# Nanobody design against a Streptobacillus single-stranded DNA-binding protein

The target was a single-stranded DNA-binding protein from Streptobacillus, possibly just one domain of it, and the binder was a nanobody (VHH).

Target sequence: MKSASFIGRMSYKSNIELKKNVKLIKFELAINKKDSDTEYFKFTAWGKMAEIIETYCQKGVKIWVRAEPRQLKIDGKEFVYFQVEAIELLEFKKENKKEILNNFDW

Starting binder: QVQLVESGGGLVRTGGSLRLSCAASGSNSSMSLVKWYRQAPGLQREWIATIYRLGSAGYASSVEGRFTGSRENEETVYLYLNNLEPEDTAVYYCEVLLRFGVEPYWGQGTQVTVSS

Structure prediction before any mutation:
Amino acid sequence: MKSASFIGRMSYKSNIELKKNVKLIKFELAINKKDSDTEYFKFTAWGKMAEIIETYCQKGVKIWVRAEPRQLKIDGKEFVYFQVEAIELLEFKKENKKEILNNFDW
Amino acid sequence: QVQLVESGGGLVRTGGSLRLSCAASGSNSSMSLVKWYRQAPGLQREWIATIYRLGSAGYASSVEGRFTGSRENEETVYLYLNNLEPEDTAVYYCEVLLRFGVEPYWGQGTQVTVSS
Repeated sequence: MKSASFIGRMSYKSNIELKKNVKLIKFELAINKKDSDTEYFKFTAWGKMAEIIETYCQKGVKIWVRAEPRQLKIDGKEFVYFQVEAIELLEFKKENKKEILNNFDW
Repeated sequence: QVQLVESGGGLVRTGGSLRLSCAASGSNSSMSLVKWYRQAPGLQREWIATIYRLGSAGYASSVEGRFTGSRENEETVYLYLNNLEPEDTAVYYCEVLLRFGVEPYWGQGTQVTVSS
């Protein structure tokens, strides 16, 4: 059993695509930590979850994600990606000159 | 199954205010995302507001500054309609994505009529 949870802002979202007649979408979360560099994590979502992400998520949305870490091995190299199990759309802030500057984001 | 009910519509004069409610009931009825739409006679349905899980909201330009969405609790969201004009006359709908859900739910709508 493997599970991880993330709160971050969507920095990238792919177009939805079909693989073996199942919808697939990929996205990336930017996670800001106080006094450290932003970290980026890559996610894959399938089926109805892919539809939800396509329909309701846009770049900049703050989102909670629970995902299963998965491993691929390609040409002897190991890669980790995160397969989405659940999400919640927490907030969205357009780039706004008058918005609060003291927000501490995840 | 989850049931959504919009309420709070009615007849109001130009410049008036109303508070619409979108309430969910049933097992597992906690709301994650709520979107408000309206449809005037003979027109296409128009998105007007989105209220996110933590209570922030985005608005269509046609209503920004006049309408305010807020989250009351896990099962209820309000939409405050201020400075209403006759052009705001429409049936108002909420669309709800439940917590951890993968399908949206829709209410049947509440009528708002703004008289001149």

The site included a target helix bearing K48, I52 and Y56, and a strand from E88 to E91 followed by F92. The binder's CDR1 met the helix, CDR2 lay along the strand, and CDR3 reached both. Numbering is sequential along each chain and follows no antibody scheme.

All structures and outcomes here were computed from predicted interfaces, and none was measured. Each mutant was compared with the parent sequence, the best design up to that point.

## L97Q

The L97Q variant was predicted to lose much of its affinity. In CDR3, L97 had packed against target I52, whereas glutamine gave no reliable pose. A polar amide was probably a poor partner for that hydrophobic side chain.

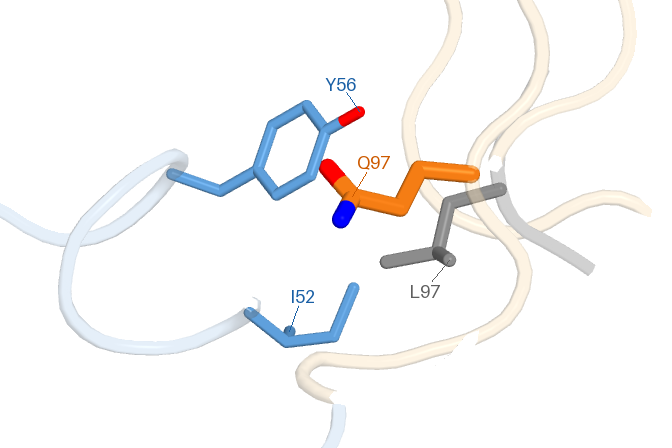
L97Q, laid onto the parent pose near target I52 and Y56, with the old side chain gray, the new one orange and target residues blue. Dashes in these pictures mark polar contacts in a single prediction; the description keeps to bonds found in a majority of the models.

## G101S

With G101S swapped in, the binder was expected to bind much like the parent sequence, which was retained. Neither residue at this CDR3 position made a lasting target contact. Binder V102 gained packing on target M49, while CDR2 lost hydrogen bonds to the backbone of target L90 and F92.

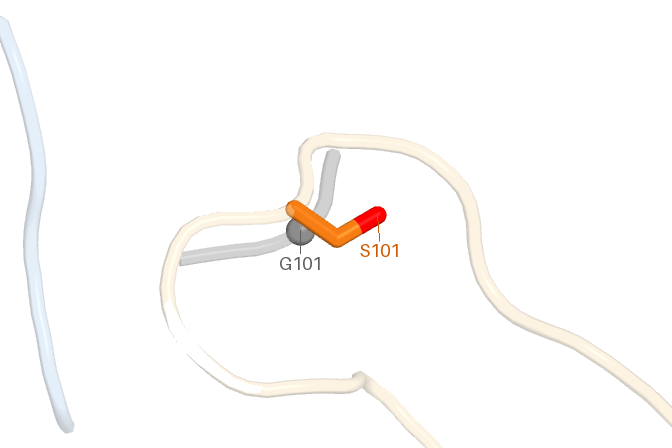
G101S, with no target residue close enough to be drawn.

## R53I

It seemed that R53I left predicted affinity lower. In CDR2, R53 had formed a salt bridge with target E88 and backbone hydrogen bonds with target L89 and L90. Isoleucine still packed against E88 and L90 but lost these polar links, suggesting that hydrophobic contact alone was not enough here.

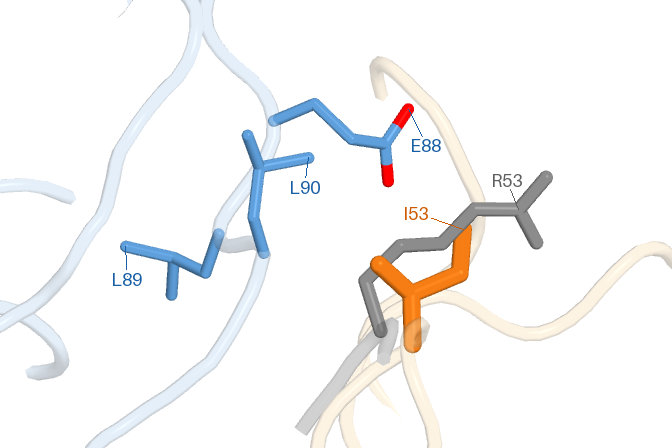
R53I beside target E88, L89 and L90.

## S32R

Carrying S32R, the binder was greatly impaired in modelled binding. The CDR1 serine had only grazed target E88 and L89, and arginine yielded no dependable pose. Despite the nearby negative charge, there may have been too little room for so long a side chain.

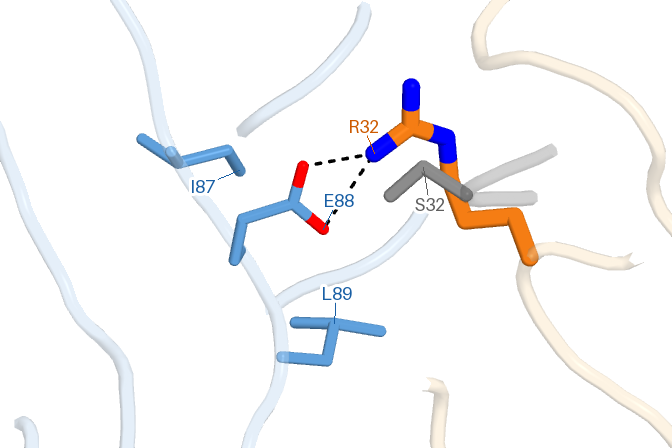
S32R near target I87, E88 and L89.

## L97I and R99K

The L97I and R99K variant lost predicted affinity. Binder residue 97 moved its packing from target I52 to Y56, and K99 still touched target E88 but lacked arginine's salt bridge. Binder S32 gained a hydrogen bond to the target L89 backbone. Either conservative CDR3 replacement could have been responsible.

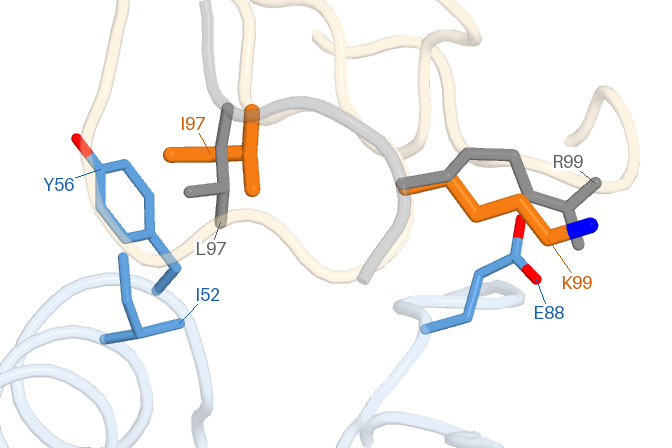
L97I and R99K with target I52, Y56 and E88.

## P104F

Swapping in P104F gave a binder predicted to be stronger, and it became the parent sequence. The CDR3 proline had scarcely reached target Y56, whereas phenylalanine packed against both I52 and Y56, probably covering the helix's hydrophobic face better.

The pose shifted too. Binder K35 replaced E95 as hydrogen-bond partner to target Y56, binder Y52 bonded to the Y56 backbone, and framework W47 packed against target W106. Binder R53 lost its packing on target E88.

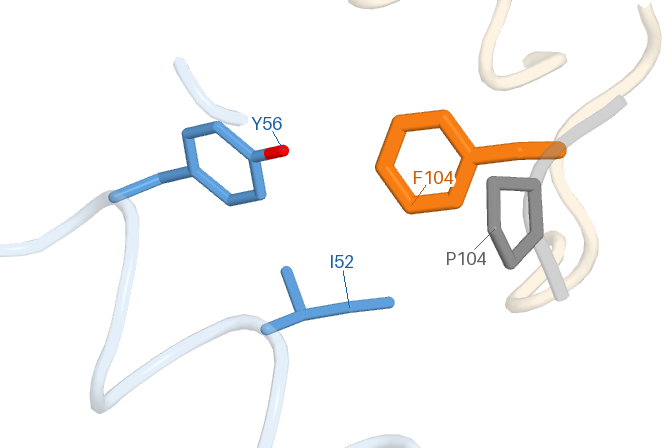
P104F beside target I52 and Y56.

## S32A and Y52F

Together, S32A and Y52F appeared to leave computed affinity far lower. Binder A32, like serine, only brushed the target strand. In CDR2, F52 still packed along target L89 to F92, but lost the hydrogen bond to the target Y56 backbone and contact with target V61 and F104. The missing hydroxyl was a plausible cause, though the replacements were not separated.

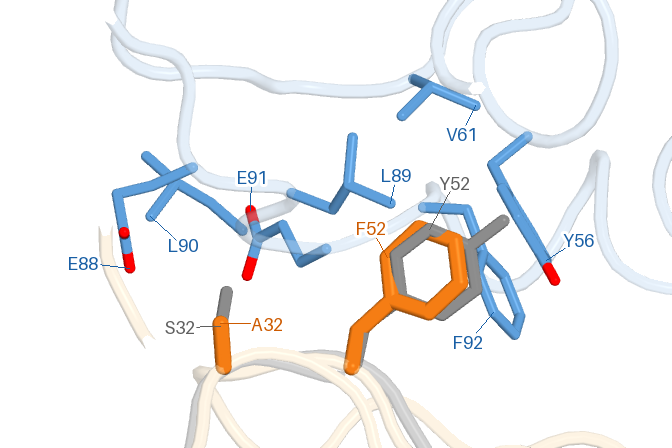
Y52F and S32A with target Y56, V61 and E88 to F92.

## G58L

With G58L, the binder was improved in predicted binding, and this mutant became the parent sequence. The CDR2 glycine had made only glancing contacts, while leucine packed against target F92, K97, I100 and L101. It likely filled a largely hydrophobic space that glycine, having no side chain, left open.

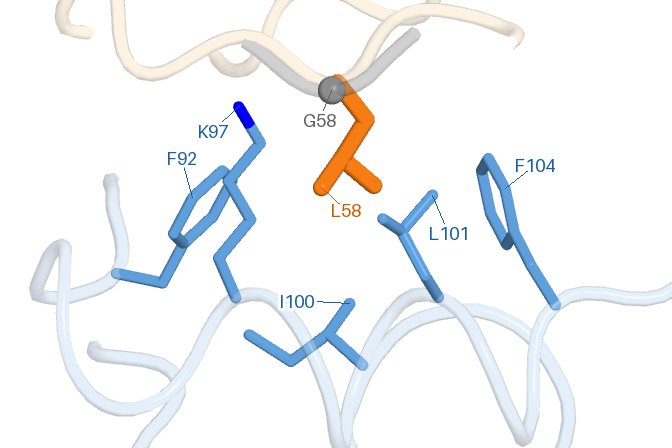
G58L among target F92, K97, I100, L101 and F104.

## Y52H

The Y52H variant suffered a large drop in predicted affinity. Histidine bonded to the backbone of target L89 instead of Y56, and kept packing on L89 and F92 but not V61 or L90. The pose moved, and binder K35 lost target Y56 while binder T50 picked it up. The shorter ring apparently could not span strand and helix as tyrosine had.

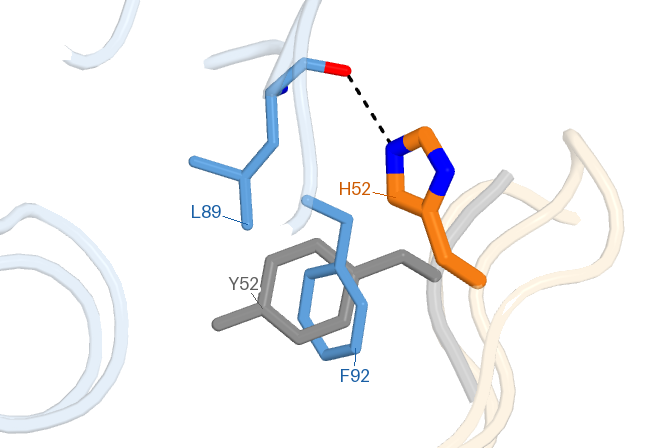
Y52H near target L89 and F92, with the old binder laid onto the new pose.

## Y52F and V102Y

Once Y52F and V102Y were swapped in, the modelled binding was weaker. Binder F52 again lacked the bond to the target Y56 backbone and the packing on V61. In CDR3, Y102 kept valine's contacts with target K48 and M49 but lost I52. Either change may have contributed.

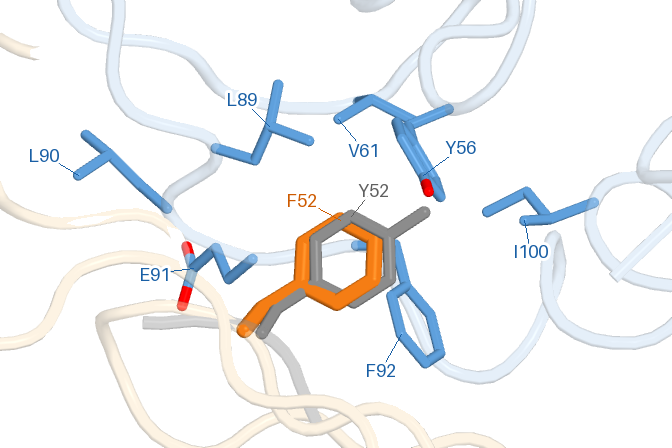
Y52F with target Y56, V61, L89 to F92 and I100.

## Y52A and F104P

Y52A with F104P seemed to leave predicted affinity much lower. Of the tyrosine's target partners, alanine kept only F92, and the restored proline hardly met target Y56. Binder K35 also lost its hydrogen bond to Y56. Removing both aromatic rings probably loosened the hold on strand and helix alike.

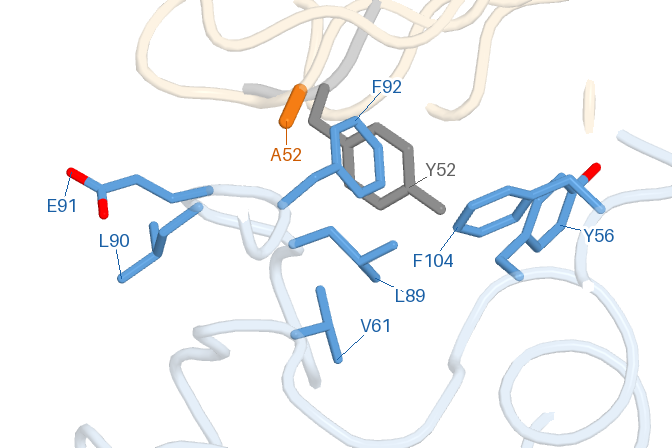
Y52A with target Y56, V61, L89 to F92 and F104.

## R53L and R99E

Bearing R53L and R99E, the binder was severely impaired in computed binding. Both arginines had formed salt bridges with target E88. Binder L53 kept only a backbone bond to target L90, and E99 paired with target K62. In the shifted pose, binder L33 and K35 turned from target Y56 toward E88. Losing positive charge and adding negative charge near E88 may have displaced the binder.

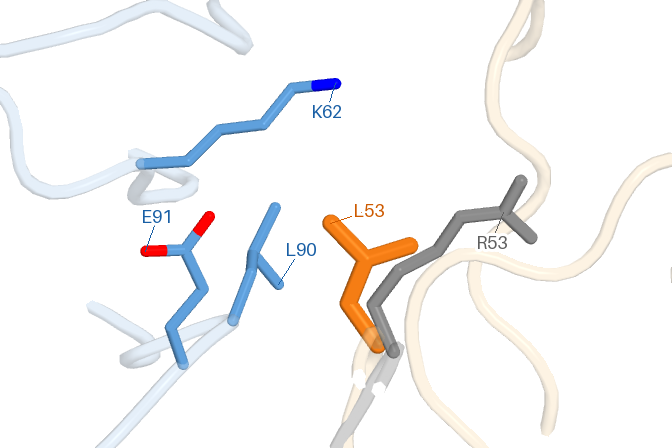
R53L near target K62, L90 and E91, with the old binder laid onto the new pose.

## S32P and V102G

The S32P and V102G variant lost affinity in the prediction. Binder P32 packed against target E88, and binder S30 gained a hydrogen bond to it, but glycine gave up nearly all of valine's packing on target K48, M49 and I52. Binder F100 also left target W64. Poorer coverage of the helix was one possible reason, although neither replacement was tested alone.

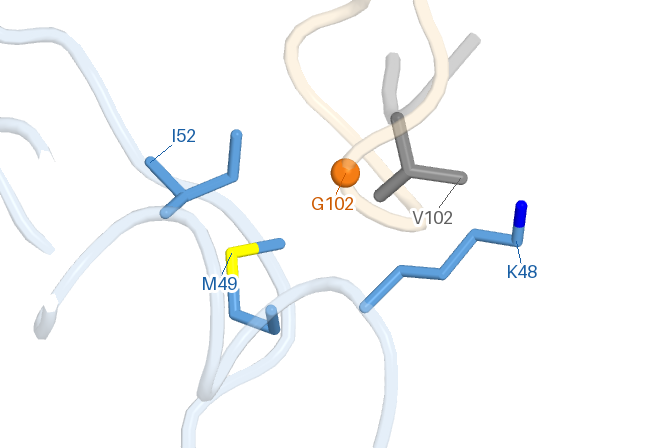
V102G beside target K48, M49 and I52.

## T50I and Y59E

Swapping in T50I and Y59E, both in CDR2, made for a stronger predicted binder and a new parent sequence. Isoleucine kept threonine's packing on target F104 and also reached target Y56. Binder Y59 had just skimmed target L101, whereas glutamate formed a salt bridge with target K97, taking over from binder E64. The backbone of binder A57 also bonded to K97. Extra hydrophobic contact and a better-placed charge were both plausible gains, and neither could be credited alone.

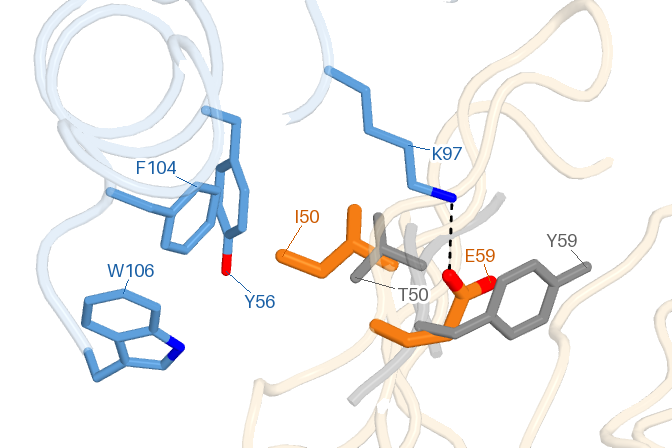
T50I and Y59E with target Y56, K97, F104 and W106.

## L54N

L54N appeared to leave modelled affinity far lower. The CDR2 asparagine kept leucine's backbone bond to target L90 and its packing on L90 and E91, and added a hydrogen bond to E91. Elsewhere, binder S56 lost its bond to the target F92 backbone, and binder L58 lost target I100. These changes did not clearly explain so large a drop.

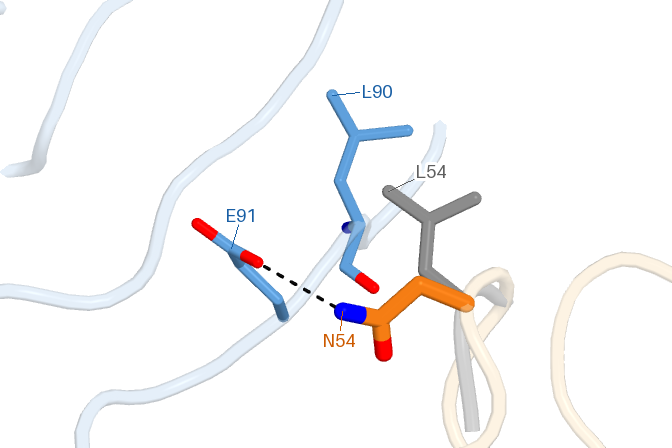
L54N beside target L90 and E91.

## F104P

Carrying F104P, the binder was impaired in predicted binding relative to the parent sequence. Proline made no stable contact where phenylalanine had packed against target I52 and Y56, and binder K35 lost its hydrogen bond to Y56. The ring therefore seemed to matter even with the CDR2 replacements in place.

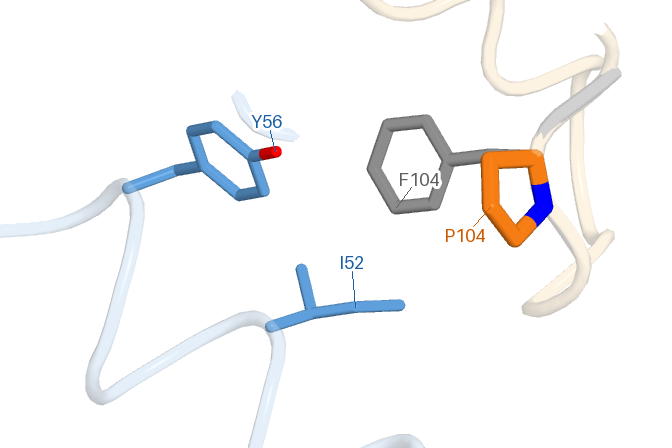
F104P beside target I52 and Y56.

## The resulting design

The best design carried T50I, G58L, Y59E and P104F. It was predicted to bind far better than the starting nanobody, with a confidently modelled interface.

Final binder: QVQLVESGGGLVRTGGSLRLSCAASGSNSSMSLVKWYRQAPGLQREWIAIIYRLGSALEASSVEGRFTGSRENEETVYLYLNNLEPEDTAVYYCEVLLRFGVEFYWGQGTQVTVSS

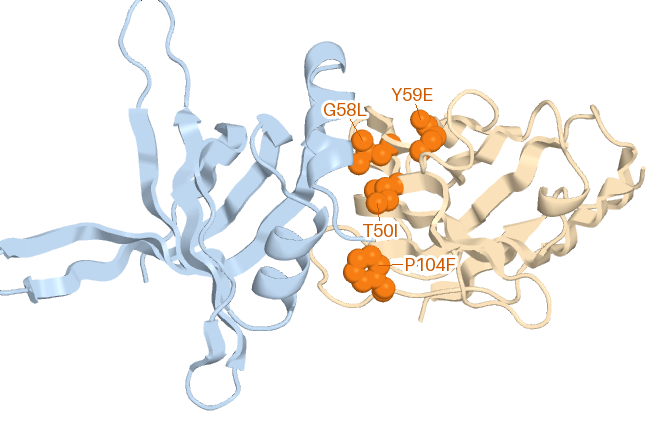
The whole final complex, with the target pale blue, the binder pale orange and side chains that differ from the start as orange spheres.

## What the predictions favored

At the target helix around I52 and Y56, the predictions favored hydrophobic cover from binder L97 and F104, supported by I50 and V102, with binder K35 hydrogen-bonded to Y56. Binder position 52 did best as tyrosine, whose ring packed on the target strand while its hydroxyl presumably reached the Y56 backbone. Every mutant that changed it fared worse.

Along the strand, the favored design kept backbone pairing through binder R53 and L54, with arginines at 53 and 99 facing target E88. Beyond it, binder position 58 suited a leucine packed against target F92 and I100, and binder E59, introduced together with I50, paired with target K97.

The predictions argued against polar amides at binder positions 54 and 97, arginine at 32, proline at 104, and removing positive charge near target E88. A new hydrogen bond or salt bridge did not in itself mean better predicted binding.